Antibody Fv against a DUF2442 domain-containing protein: mutation notes

The target is a DUF2442 domain-containing protein from Selenomonadaceae; DUF marks a family whose function is not established. The binder is an antibody Fv, a VH paired with a VL. Every structure and every binding outcome on this page comes from a structure prediction model; nothing here is measured, and whether any of these designs really binds is unknown.

Target sequence: MRIHPIAVKPLSNYILSVTFSNGEHRHFDVKPYLDIPFFTPLKNMEEFKQVFVNDFTVEWKNGRDIAPHELYDGSVSAPTSV

Starting design, VH then VL: VH: QVQLQESGPGLVAPSQSLSITCTVSGFSLTSYNVNWVRQPPGKGLEWLGMIYHNGNTNYNSALKSRLSISKDNSKSQVFLKMNSLHTDDTARYYCARIVAGLFDYWGQGTTVTVSS VL: DIVLTQSPASLSASVGETVTITCRASGNVNNYLAWYQQKQGKSPQLLVYYTNYLADGVPSRFSGSGSGTQYSLKINSLQPDDFGSYYCQHASFPYTFGGGTKLEIK

Predicted structure:
């Protein structure tokens, strides 16, 4: 089974904290996506926070989603917390 | 405004290597991803590969053994290298910004002819 | 890899006509389907994305539709500026393009 998201949490500054099926915890920056009209409604932080994992990938309540390979290959390891 | 511009060698002999530079402006390579597409004369578009803002790469599986994409964020440059050229590699080569799998801004392209 | 088959490969039409170009995928692309216009000697330009969303500045006489493996681009009231080649592209990795449709205006 391909690597896919299993959990998501919205962070500040349009960052997603994503847990992947391989156990990795990564951060994904949504800001570049906000340049695309399909994603522009997510500039509203209340809309951005309405994010969840569907059967396949990360999706927002308004029906926007990001392909799973983009989430994984375009993310970075989560910063070490102390 | 977003701009991309390719610079390449024009004519290259078979079996040698191709190097093309994409210079970008109006956006940062630390935030946006860039990919390469080629178009043989009179034919369609073929995706070659991409480099993510974080430095990760993905390649067209048919060409992966011959391709290398890298970048220099401080110079706003993305580099395509292709080894072991054939005459079938004759094409116009484009760099394009990619967001959400969409190629939203394209360079003008540079023609590379592979000929003896 | 998913293969995109466009039809027709070429067509000619008069100004004011409505034309439809189709794109069939060898597997489900989950509506991650875009269309590009390429005028002679120019770079491709994004026209439609996510099946039916218009890129900025694209006139409403362009529309996209489809789902699963079957997608279409429709151009109502064809204008002289619409001639050129049209390519579909899917974003259900790895990215591939259709073979193109050449639209000639009579």

Residues are numbered sequentially along each chain. In the starting model, the target's site has a greasy side and a polar side. The greasy side is P32, Y33, I36, F38 and F39, on and around one helix. The polar side runs from D65 through A67, H69 and E70 to D73, G74 and S75, with several acidic groups. VH CDR-H2 covers the D73 to S75 end through Y52, H53, N54, N56 and N58. VH V99 and A100 sit against Y33, while VL Y49, Y50 and Y53 cover F38. VL Y32 reaches D65 and A67, and VL F93 and Y95 meet H69. Each step below mutates the parent, meaning the best design so far.

1. The mutation is VH H53->E, in CDR-H2. It brings a predicted loss, and the parent stays. In the parent, the H53 side chain hydrogen-bonds to the backbone of target G74. E53 has only slight contact with G74, and VL Y95, some way off, loses both its hydrogen bond to H69 and its packing there. A likely reason is charge: glutamate adds a negative group beside a stretch that already holds D73.

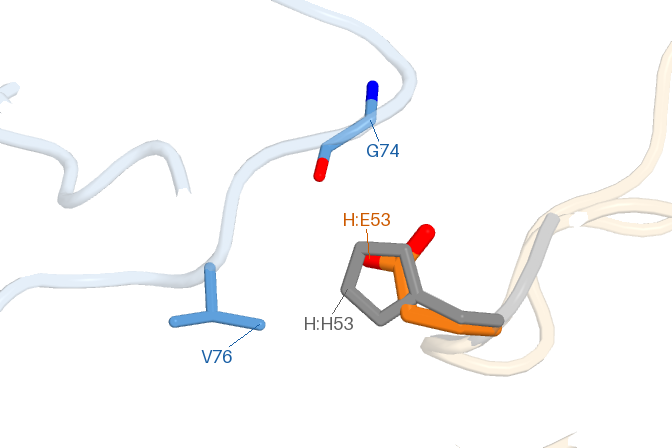
VH H53->E near target G74 and V76, with the old side chain in gray, the new one in orange and the target's residues in blue. Dashes in these pictures mark polar contacts in a single prediction; only those that persist from model to model count as bonds in the text.

2. Two VH mutations come together: Y32->K in CDR-H1 and G101->K in CDR-H3. The pair is predicted to weaken binding severely, so the parent is kept. Y32 lies against P32 and hydrogen-bonds to D35, while G101 offers its backbone to E70. The model gives no reliable placement for the variant, so its new contacts cannot be read. Losing an aromatic ring beside a proline may contribute, but the two lysines are not separated.

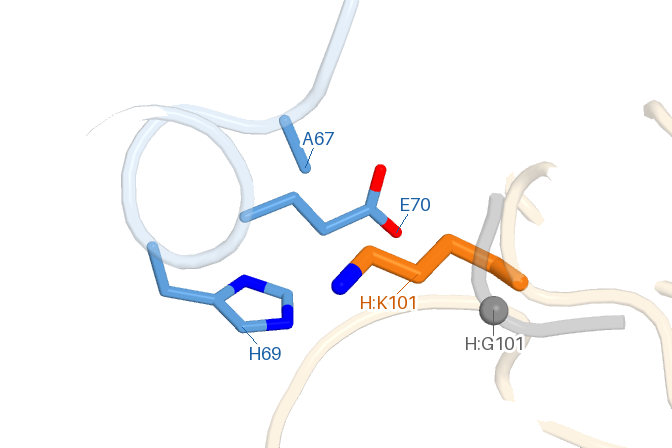
VH G101->K, laid onto the parent's pose, near target A67, H69 and E70.

3. Here VL N30->R changes CDR-L1. It is predicted to strengthen binding, and R30 is carried forward. N30 has no steady partner on the target; R30 lies against the ring of F56. The mutation stands alone, so the gain belongs to it. Arginine's longer side chain probably reaches a surface that asparagine is too short to cover.

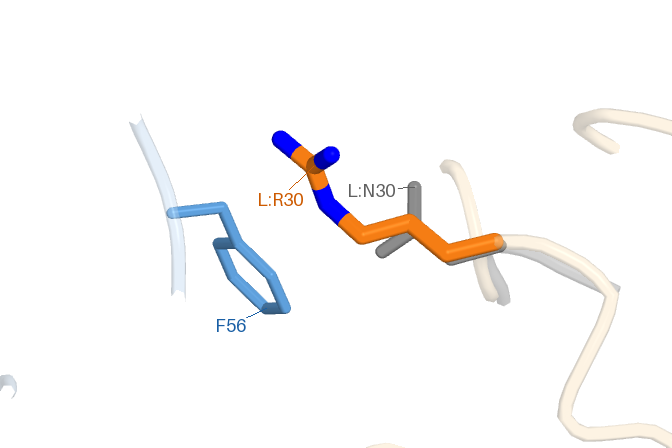
VL N30->R near target F56.

4. VH N54->S in CDR-H2 is paired with VL Y53->T in CDR-L2. The result is a large predicted loss, and the parent is unchanged. The N54 side chain hydrogen-bonds to the backbones of D73 and S75; S54 has neither bond and only grazes V76. VH N56 also loses its bond to the D73 backbone. On the light chain, Y53 covers F38, and T53 hardly meets it. VL Y95 gains a hydrogen bond to E70, which does not make up the difference. Both new side chains are smaller, which may be why they hold less, but the shares of the loss stay unknown.

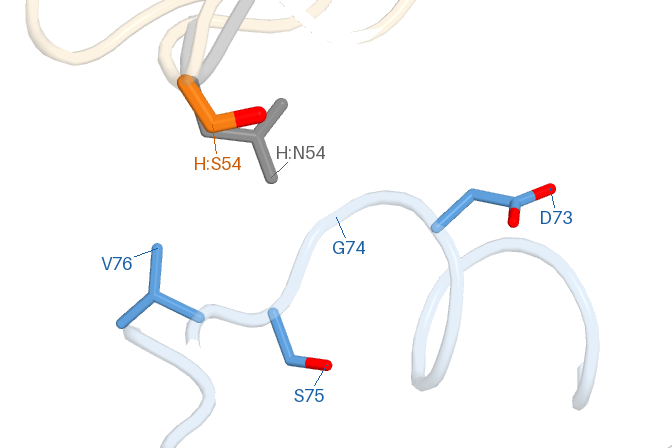
VH N54->S near target D73, G74, S75 and V76.

5. Three mutations arrive at once: VH Y52->H in CDR-H2, VL Y53->Q in CDR-L2 and VL F93->Y in CDR-L3. Binding is predicted to fall far below the parent's, and none is kept. The contacts do not explain this well. H52 still rests on D73 but leaves G74, Q53 still covers F38, and Y93 still sits against H69. There are even additions: VH V99 meets P32, the G101 backbone bonds to E70, and VL Y95 bonds to E70. The cause stays open, as does which mutation matters most.

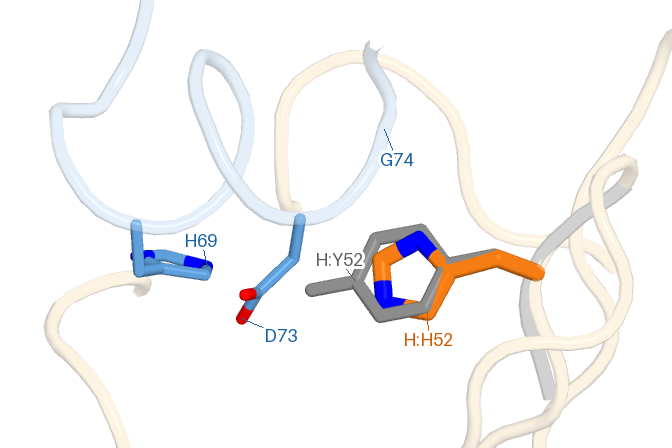
VH Y52->H near target H69, D73 and G74.

6. This step joins VH S31->T in CDR-H1, VH G101->T in CDR-H3 and VL N31->H in CDR-L1. The model returns a predicted gain, and the three together enter the parent. S31 only brushes P32, whereas T31 settles against it. T101 now lies along E70, where G101 had little contact. N31 has no steady partner, while H31 hydrogen-bonds to D65, a plausible match between a polar ring and an acid. Nearby, VH A100 reaches F39 and L102 reaches I36. The gain belongs to the set, not to any one member.

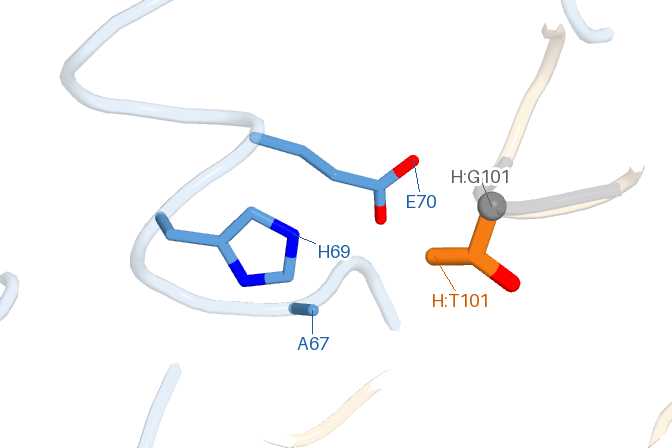
VH G101->T near target A67, H69 and E70.

7. VH A100->F and VL F93->T alter the two CDR3 loops. They are predicted to weaken binding, and the parent stands. F100 gathers more greasy contact than A100, touching Y33, F38, F39 and I66. T93, however, has only faint contact with H69, E70 and D73, where F93 lay firmly against H69. VH T101 leaves E70, VL Y32 stops packing against D65, and VL Y50 leaves F39, though both tyrosines pick up new hydrogen bonds, to the A67 backbone and to D65. The bulk of F100 may push its neighbours aside, but the pair is not separated.

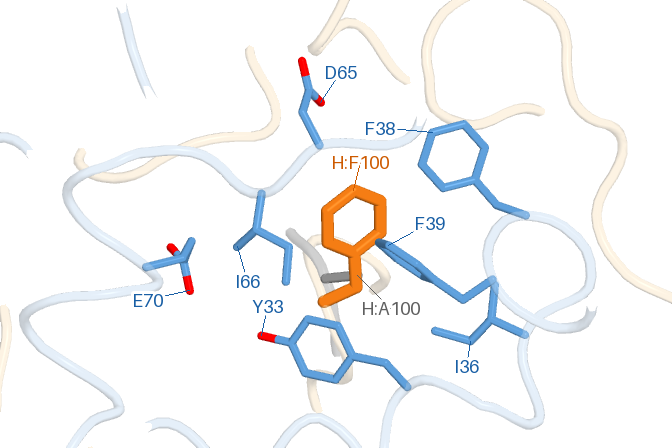
VH A100->F near target Y33, I36, F38, F39, D65, I66 and E70.

8. The mutations are VH N58->Y in CDR-H2, VH L102->K in CDR-H3 and VL Y50->H in CDR-L2. Together they cause a large predicted loss, leaving the parent as it was. N58 hydrogen-bonds to D73, L102 rests on I36, and Y50 covers F38 and F39. The variant has no dependable modelled placement, so nothing can be said of its own contacts. One likely contributor is K102, which puts a charge where leucine met a greasy residue.

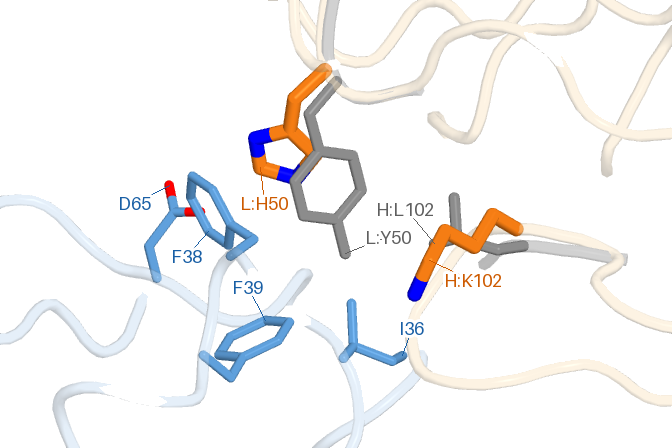
VL Y50->H and VH L102->K, laid onto the parent's pose, near target I36, F38, F39 and D65.

9. A single mutation, VL Y32->N, changes CDR-L1. It is predicted to weaken binding severely, and Y32 remains in the parent. Y32 hydrogen-bonds to D65 and also lies across D65 and A67. N32 keeps no steady contact with the target, and its neighbour H31 loses its own bond to D65. A new hydrogen bond from VL Y95 to E70 does not offset this. Asparagine is polar too, so the missing size and ring are the likelier problem.

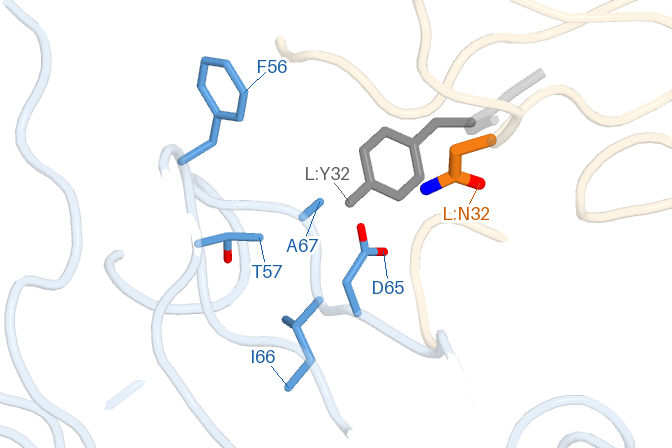
VL Y32->N near target F56, T57, D65, I66 and A67.

10. VH I98->T in CDR-H3 is combined with VL T51->I in CDR-L2. The outcome is a predicted gain, and both mutations are carried forward. Direct contact says little about why. I98 has no steady partner and T98 only skims E70; position 51 is away from the target before and after. Elsewhere, VH V99 now meets P32 and VL Y32 meets P68. The benefit may be indirect, through how the loops sit, and it cannot be assigned to either mutation.

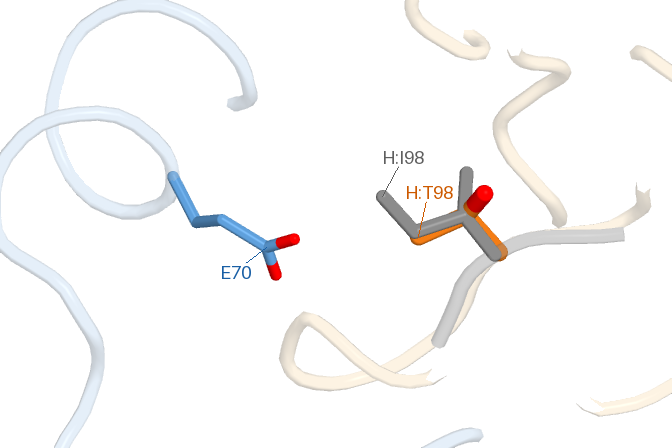
VH I98->T near target E70.

11. VL Y53->F, in CDR-L2, removes one hydroxyl. Predicted binding is essentially unchanged, and the parent keeps Y53. Both side chains lie against F38 in the same way. The ring appears to do the work here, with the hydroxyl adding little.

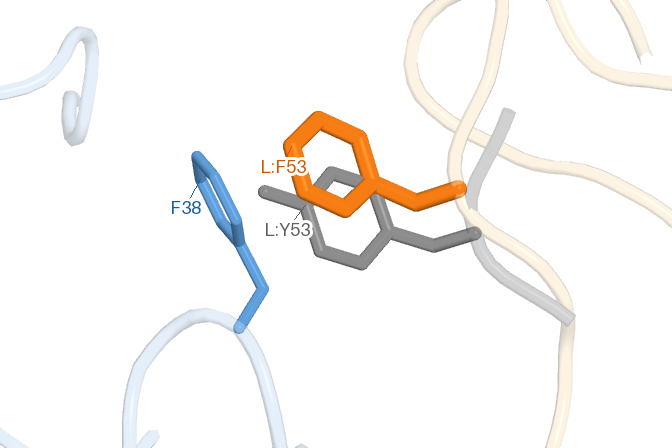
VL Y53->F near target F38.

12. Two neighbouring VL tyrosines change: Y49->D in the framework and Y50->V in CDR-L2. A large predicted loss follows, and neither is kept. Y49 covers I36 and F38, and Y50 covers F38 and F39; D49 and V50 hold nothing steadily. VH Y32 also comes off P32, VH Y52 off G74 and VH L102 off I36, while VL Y32 gains contact with F56. An acidic side chain is a poor substitute for a ring against greasy residues, though valine's share is not isolated.

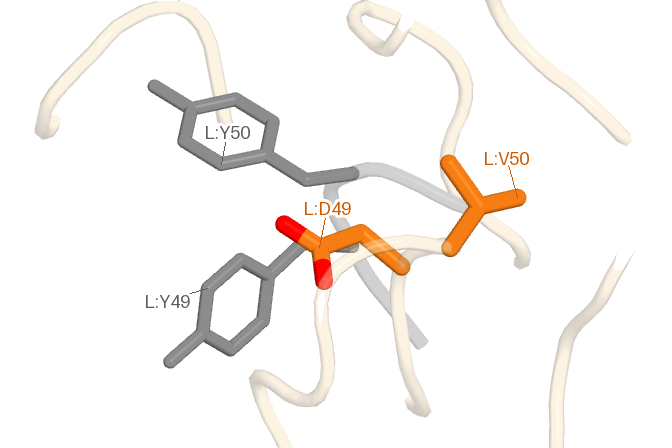
VL Y49->D and Y50->V, with the old binder laid onto the new pose and no target residue close enough to be drawn.

13. The set is VH N54->M in CDR-H2, VH T101->N in CDR-H3 and VL A91->P in CDR-L3. It is predicted to bind far more weakly than the parent, which stays in place. N54 again loses its hydrogen bonds to the backbones of D73 and S75, and M54 leans on V76 instead. N101 still lies along E70, but the backbone bonds from VH 100 and 101 to E70 are gone. P91 loses a slight touch on H69. VL Y32 bonds to the A67 backbone but leaves D65's surface and P68. Methionine's greasy side chain is a poor stand-in for asparagine's hydrogen bonds, which may explain part of the loss.

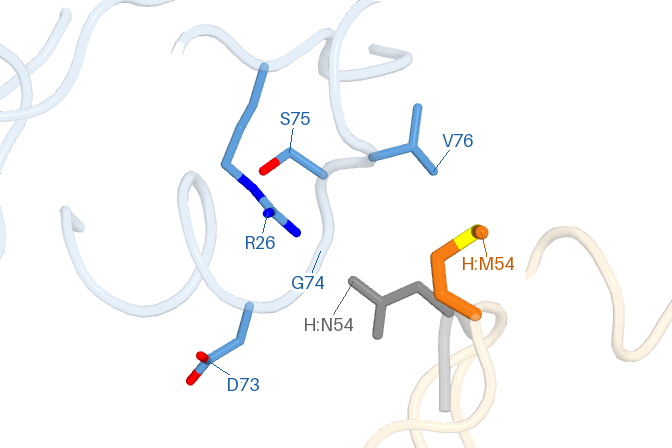
VH N54->M near target R26, D73, G74, S75 and V76.

14. VL F93->L is a lone mutation in CDR-L3. The model sees no real difference, so F93 stays. Both side chains rest on H69. Around them contacts shift: VH Y52 meets H69 and VL Y32 bonds to the A67 backbone, while VH Y32 leaves P32, VH N58 loses D73, and VL Y32 no longer packs against D65. A greasy side chain of fair size seems sufficient here, aromatic or not.

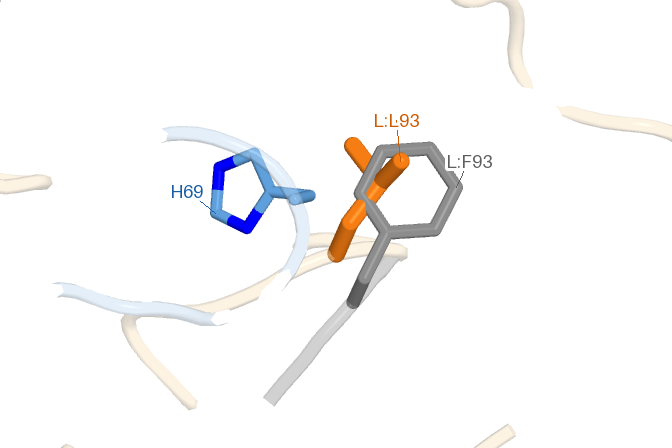
VL F93->L near target H69.

15. VH Y52->L in CDR-H2 comes with VL Y50->N in CDR-L2. Predicted binding drops sharply, and the parent holds. Y52 hydrogen-bonds to the H69 backbone and covers D73 and G74; L52 keeps only D73. Y50 covers F38 and F39, while N50 has just a trace of contact with F38. Leucine cannot make the tyrosine's hydrogen bond, a probable part of the cost, but the two losses come together.

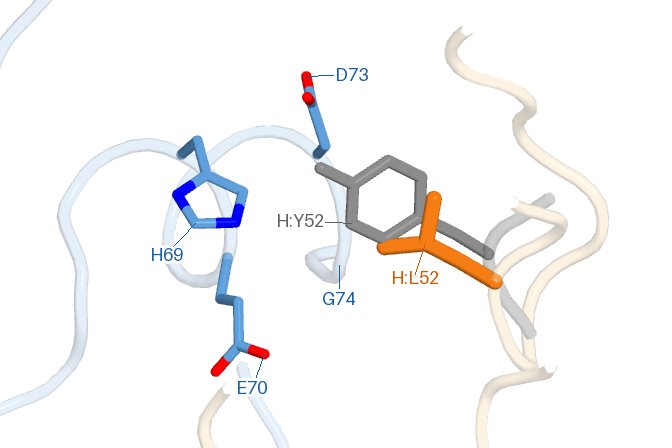
VH Y52->L near target H69, E70, D73 and G74.

The overall best is the parent established in step 10. It carries S31->T, I98->T and G101->T in VH, and N30->R, N31->H and T51->I in VL. It is predicted to bind far better than the starting design, with a confidently modelled interface.

Final design, VH then VL: VH: QVQLQESGPGLVAPSQSLSITCTVSGFSLTTYNVNWVRQPPGKGLEWLGMIYHNGNTNYNSALKSRLSISKDNSKSQVFLKMNSLHTDDTARYYCARTVATLFDYWGQGTTVTVSS VL: DIVLTQSPASLSASVGETVTITCRASGNVRHYLAWYQQKQGKSPQLLVYYINYLADGVPSRFSGSGSGTQYSLKINSLQPDDFGSYYCQHASFPYTFGGGTKLEIK

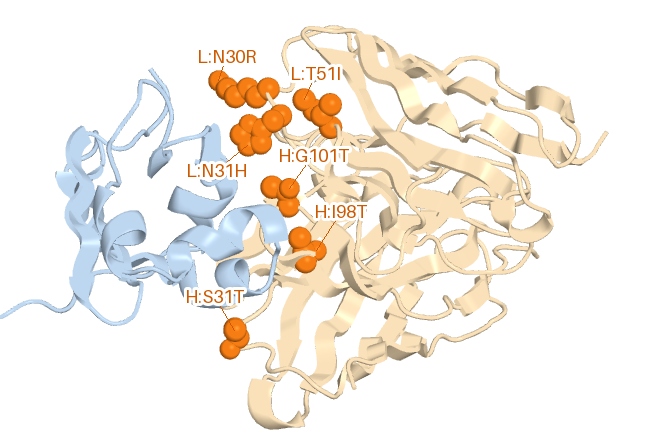
The whole final complex, with the target in pale blue, the binder in pale orange and the side chains that differ from the start as orange spheres.

What this target wants from a binder

The predictions favor tyrosines over the greasy patch. VL Y49 and Y50 cover I36, F38 and F39, and every replacement tried there falls in a losing combination. At VL 53 a ring suffices, since phenylalanine matches tyrosine. VL Y32 has the clearest case: alone, its change to asparagine is costly, so a large ring that can also hydrogen-bond to D65 looks important.

At the D73 to S75 end, small polar side chains that bond to the target's backbone are favored. N54 fits, and serine and methionine there both appear in losing sets. VH Y52 likewise looks worth keeping, with the same doubt. At VH 53, histidine is preferred to glutamate, a warning against adding negative charge near D73.

At the edges, arginine at VL 30 gains F56 on its own merit. Threonine at VH 31 and 101 and histidine at VL 31 are favored only as a group, as are T98 in VH and I51 in VL. VL 93 accepts phenylalanine or leucine against H69. Lysine at VH 32, 101 or 102 appears only in designs with large predicted losses, so it is best avoided, though no single lysine is proven to be the cause.